Target, thioredoxin from Moritella: MNKDIFNVTDASFAQDVLESDVPVVVEFWAEWCEPCKLTGLNLVEAAGEYAGKIKVAKLDIGDNVSTQNKFDVRGVPTLMLFKKGKVEATSVGAMSKMKIFSFIDSAI

Starting nanobody, numbered sequentially along the chain: QVQLQESGGGLVQAGGSLRLSCAASGTIYSINGAGWYRQAPGKEREFVATITSSGSTKYADSVKGRFTISRDNAKNTVYLQMNSLKPEDTAVYYCAVQDSGGLNLFYWGQGTQVTVSS

All structures and binding changes described here come from computation, not measurement.

## Candidate 1: G33D

Binder G33, in CDR1, only grazes target W32. Does G33D reduce binding?

Result: Yes, a large drop is predicted. The variant cannot be placed on the target with confidence. Aspartate may crowd W32 or bring its charge too near target E34.

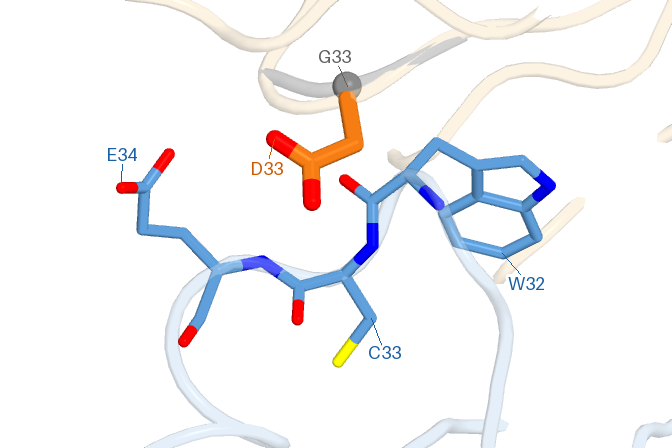
G33D laid onto the earlier pose near target W32, C33 and E34, with the old side chain gray, the new one orange and target residues blue. The close-ups each come from a single predicted structure, whose polar contacts are dashed; the discussion ignores those that don't recur across predictions.

## Candidate 2: A34W

Binder A34, also in CDR1, lightly brushes target W32. Is A34W an improvement over the working design?

Result: No, it is a predicted step backward. No reliable pose emerges, perhaps because tryptophan is too bulky for a space that holds a methyl group.

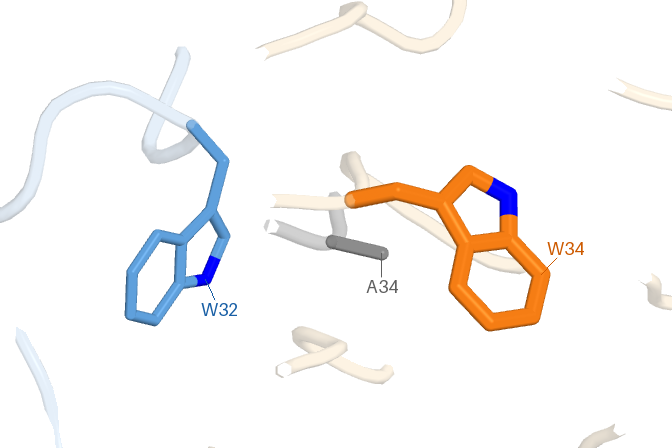
A34W beside target W32.

## Candidate 3: F106L

Binder F106, in CDR3, nestles among target W32, I61, Q68, V73, R74, G75 and V76, and forms a backbone hydrogen bond with R74. Is F106L worth making?

Result: Probably not; binding is predicted to fall sharply. The modelled complex becomes uncertain. Leucine is hydrophobic too, but probably cannot fill this pocket as a broad, flat ring does.

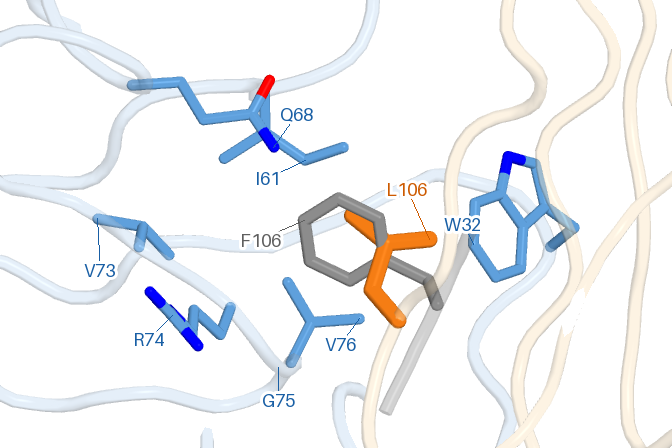
F106L among target W32, I61, Q68 and V73 to V76.

## Candidate 4: G33V

G33V puts a branched, nonpolar side chain where the binder's glycine skims target W32. Briefly, what does it do to binding?

Result: It severely impairs predicted binding, leaving no dependable pose. Valine is uncharged, so charge alone is unlikely to explain this position's sensitivity.

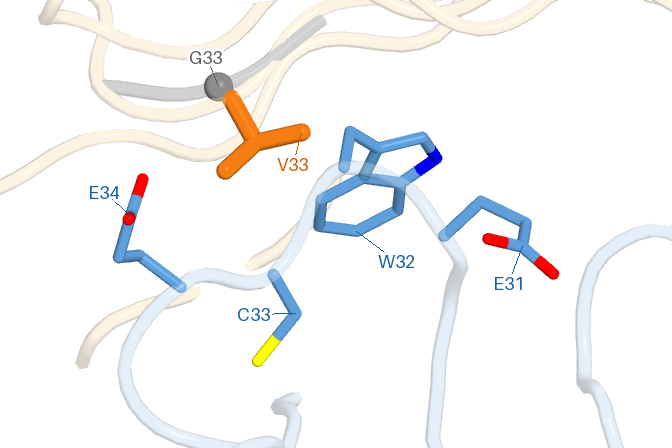
G33V laid onto the earlier pose near target E31, W32, C33 and E34.

## Candidate 5: Q98Y

Binder Q98, in CDR3, rests against target W32 and hydrogen-bonds to the backbone of target V76. The claim is that Q98Y binds better than the working design. Agree or disagree?

Result: Disagree; it is predicted to bind far worse. Its placement is uncertain. Tyrosine may be too long to fit here while preserving the bond to V76.

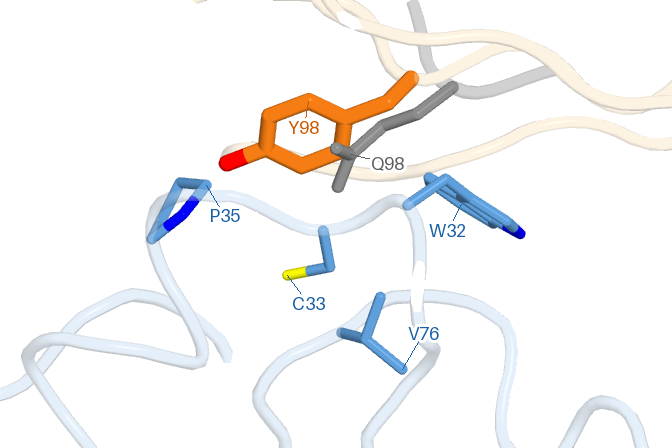
Q98Y near target W32, C33, P35 and V76.

## Candidate 6: G33S

G33S adds a small polar side chain at the binder's faint contact with target W32. Does it reduce binding?

Result: Yes, predicted binding falls steeply, again without a trustworthy pose. With aspartate, valine and serine all faring badly, the position seems to need glycine's lack of bulk or its backbone freedom.

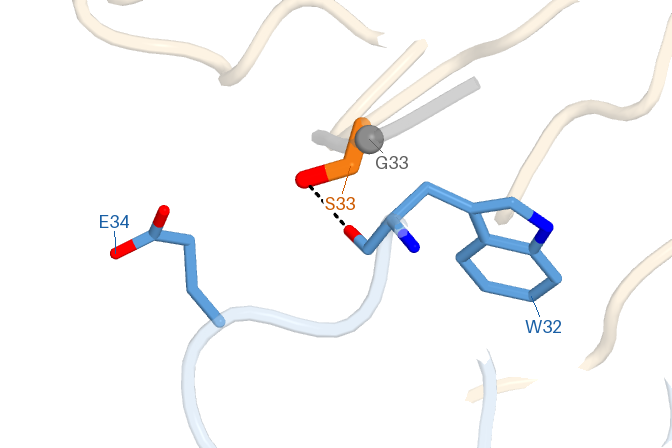
G33S near target W32 and E34.

## Candidate 7: T52V

Binder T52, in CDR2, touches target E34 and hydrogen-bonds to it. Is T52V an improvement over the working design?

Result: Yes, a large predicted improvement. V52 gives up the hydrogen bond but lies against both W32 and E34, while binder S54 gains a backbone hydrogen bond to E34. Swapping a hydroxyl for a methyl probably suits the tryptophan's nonpolar surface, with neighbours satisfying the glutamate. T52V joins the working design.

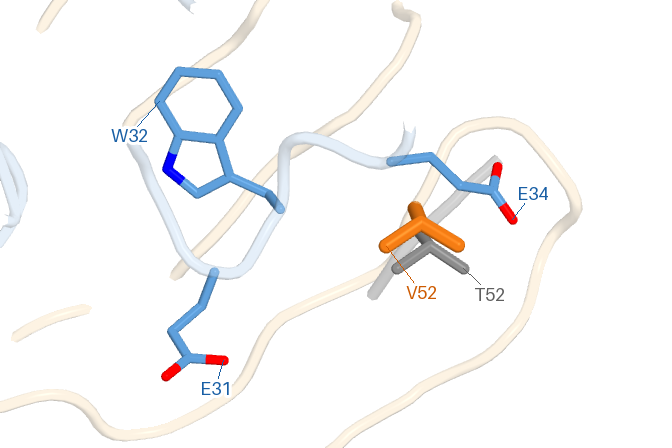
T52V beside target E31, W32 and E34.

## Candidate 8: N104G

Binder N104, in CDR3, pairs with target V76 through a backbone-to-backbone hydrogen bond. Is N104G worth making?

Result: Not for binding; no change is expected. Glycine keeps the same bond, suggesting that the side chain contributes little. N104 stays.

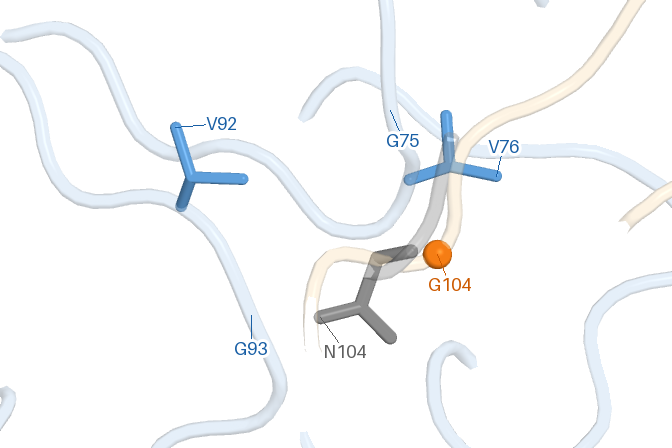
N104G near target G75, V76, V92 and G93.

## Candidate 9: T50E

Binder T50, in CDR2, sits against target E31 and W32. What does T50E do to binding?

Result: It greatly impairs predicted binding. E50 keeps both contacts and hydrogen-bonds to the W32 backbone, but brings a negative charge close to E31. Binder S54 also loses a hydrogen bond to target E34. Repulsion probably outweighs the new bond.

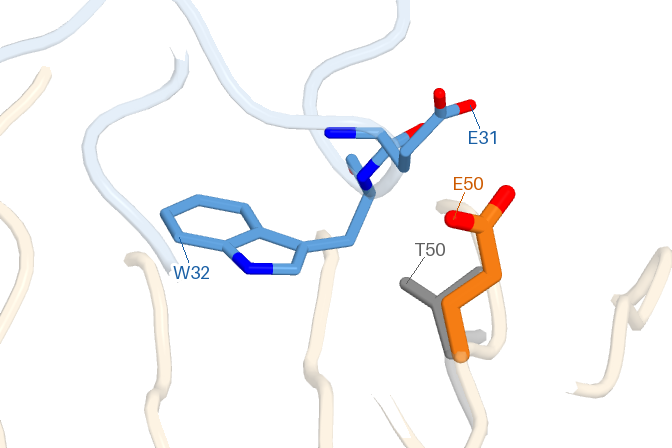
T50E beside target E31 and W32.

## Candidate 10: L105W

Binder L105, in CDR3, leans on target R74. The claim is that L105W binds better than the working design. Agree or disagree?

Result: Disagree; the two are predicted to be about equal. W105 still contacts R74. Binder Q98 gains a hydrogen bond to target W32, but binder Y37 loses its bond to W32, and binder N104 its backbone bond to target V76. These shifts may offset one another. L105 is kept.

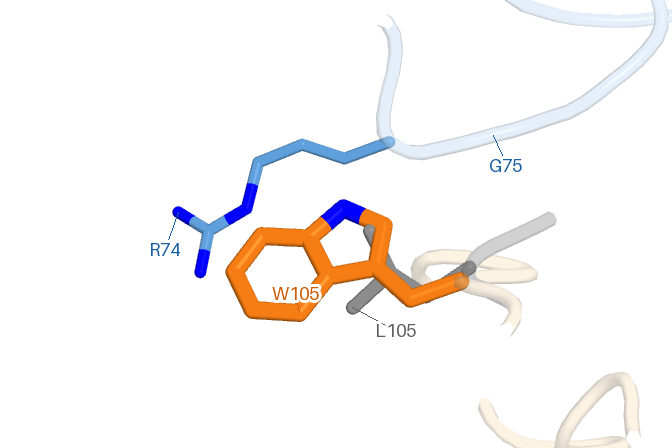
L105W near target R74 and G75.

## Candidate 11: S53Y

In the working design, CDR2 residue S53 hydrogen-bonds to target E34. Does S53Y reduce binding?

Result: No, binding is predicted to hold. Tyrosine loses the bond and makes only glancing contact with E34, so that bond appears dispensable. S53 stays.

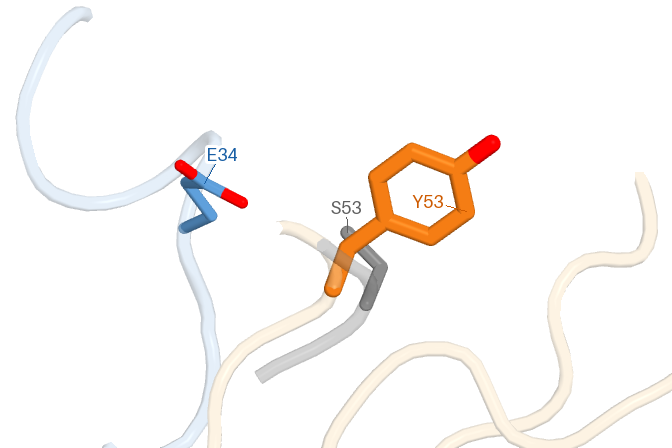
S53Y near target E34.

## Candidate 12: V52H

Binder V52 lies against target W32 and E34. Is V52H an improvement over the working design?

Result: No, it is a long step backward in predicted binding, with no convincing pose. Histidine is larger and more polar, and the site seems to prefer something compact and nonpolar.

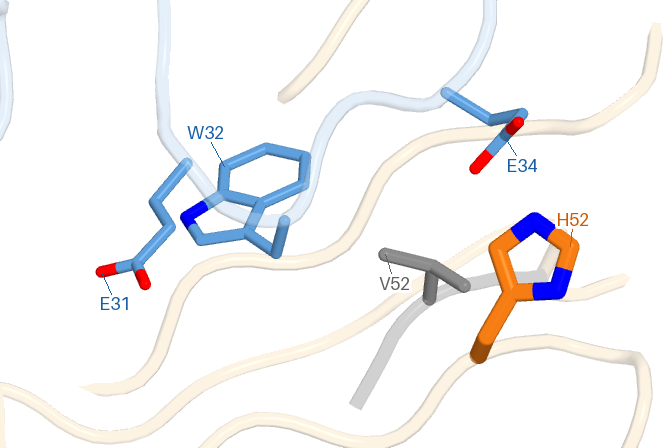
V52H beside target E31, W32 and E34.

## Candidate 13: T50A

The binder still has T50 against target E31 and W32. Is T50A worth making?

Result: Probably, yes. A large gain in binding is predicted. Alanine touches the same residues, so the contacts alone do not explain it. A small, uncharged side chain may relieve crowding or avoid burying a hydroxyl. The working design now carries T50A and T52V.

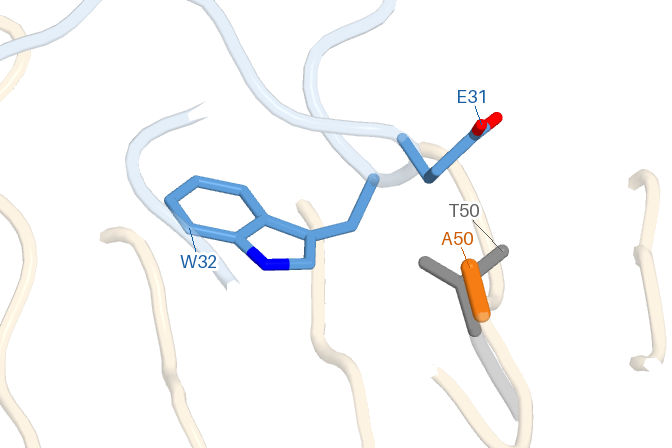
T50A beside target E31 and W32.

## Candidate 14: S53G

S53G removes the binder side chain that hydrogen-bonds to target E34. Briefly, how does it affect binding?

Result: It has essentially no predicted effect. Glycine merely brushes target W32 and E34. Since both a larger and a smaller residue are tolerated, this position probably carries little of the interface. S53 remains.

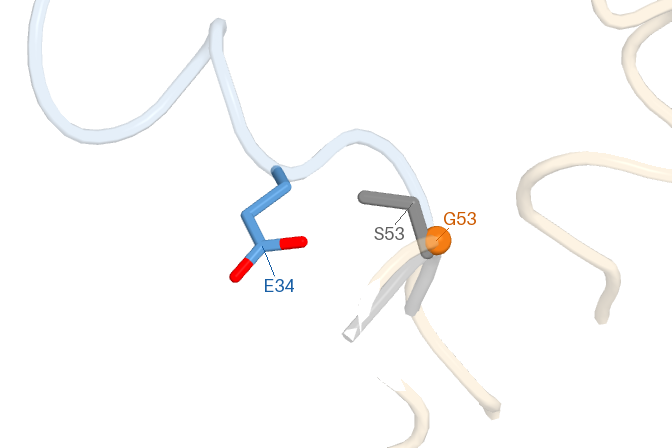
S53G near target E34.

## Candidate 15: F106Y

Binder F106 fills the pocket formed by target W32, I61, Q68 and V73 to V76. The claim is that F106Y binds better than the working design. Agree or disagree?

Result: Disagree; predicted binding is about equal. Tyrosine preserves the contacts and adds hydrogen bonds to Q68 and the V73 backbone. These may only repay the cost of taking its hydroxyl out of water. F106 is retained.

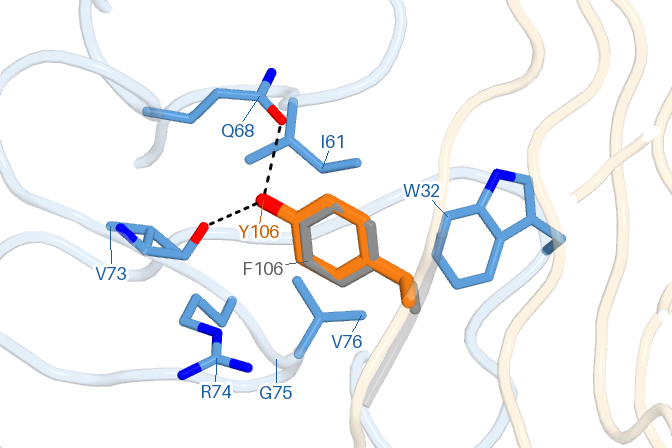
F106Y among target W32, I61, Q68 and V73 to V76.

## Candidate 16: F106D

F106D puts a short, charged side chain in place of the binder's ring in that same pocket. Does it reduce binding?

Result: Yes, a heavy loss is predicted. D106 hydrogen-bonds to target W32 and the V76 backbone and keeps the backbone bond with R74, but its packing shrinks to W32 and G75. Binder W108 gains contact with W32, while binder Y37 loses its hydrogen bond to W32, Q98 its contact with W32, and N104 its bond to V76. Polar bonds apparently cannot replace an aromatic ring here.

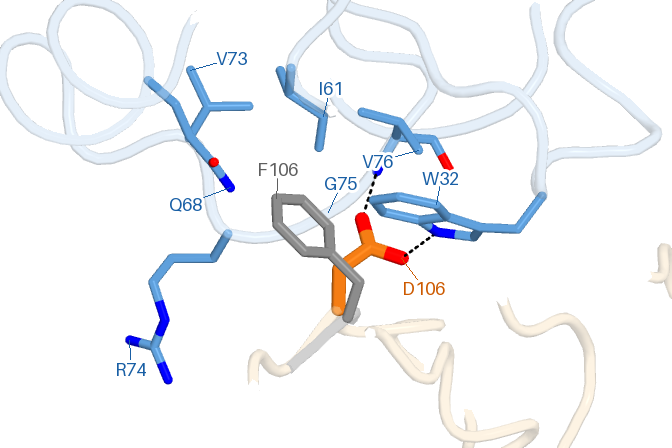
F106D among target W32, I61, Q68 and V73 to V76.

## Candidate 17: Q98H

Binder Q98 contacts target W32 and hydrogen-bonds to the target V76 backbone. Is Q98H an improvement over the working design?

Result: No, it is predicted to be on par. Histidine keeps both interactions and also rests against target C33 and V76. Unlike tyrosine, it seems compact enough to stand in for glutamine. Q98 stays.

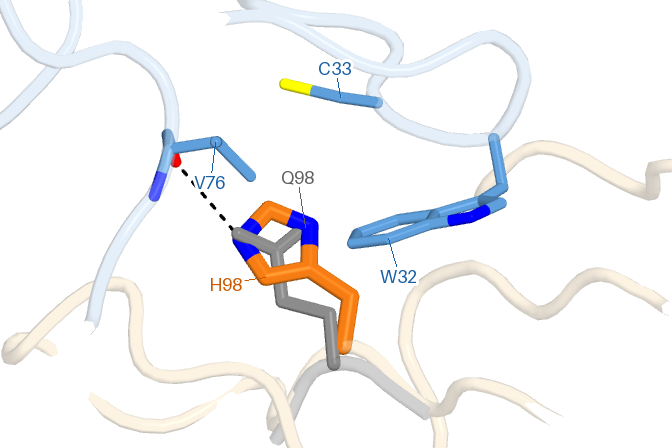
Q98H near target W32, C33 and V76.

## What does this target want from a binder?

The best design overall carries T50A and T52V. It has a confidently modelled interface and is predicted to bind far better than the starting nanobody.

Final sequence: QVQLQESGGGLVQAGGSLRLSCAASGTIYSINGAGWYRQAPGKEREFVAAIVSSGSTKYADSVKGRFTISRDNAKNTVYLQMNSLKPEDTAVYYCAVQDSGGLNLFYWGQGTQVTVSS

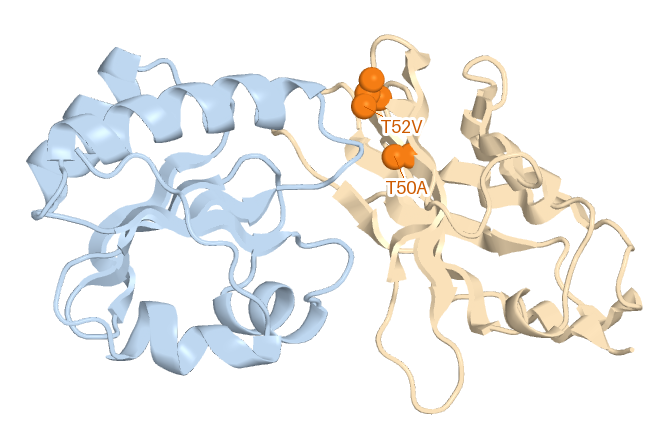
The final complex, with the target pale blue, the binder pale orange and the substituted side chains A50 and V52 as orange spheres.

The predictions favor a close fit around target W32. On the binder, that means alanine at 50, valine at 52, glycine at 33, and alanine rather than tryptophan at 34. They also favor phenylalanine or tyrosine at 106 to fill the adjoining pocket, and glutamine or histidine at 98 to reach the target V76 backbone.

Binder positions 53, 104 and 105 tolerate the substitutions tried, without predicted gain. Other modelled contacts go untested, including binder Y37 with target W32, binder S54 with target E34, and the salt bridge from binder K58 to target E31.

The predictions argue against a side chain at binder position 33, bulky rings at 34 or 52, tyrosine at 98, negative charge at 50 beside target E31, and loss of the ring at 106. On this surface, shape and nonpolar fit appear to matter more than extra hydrogen bonds.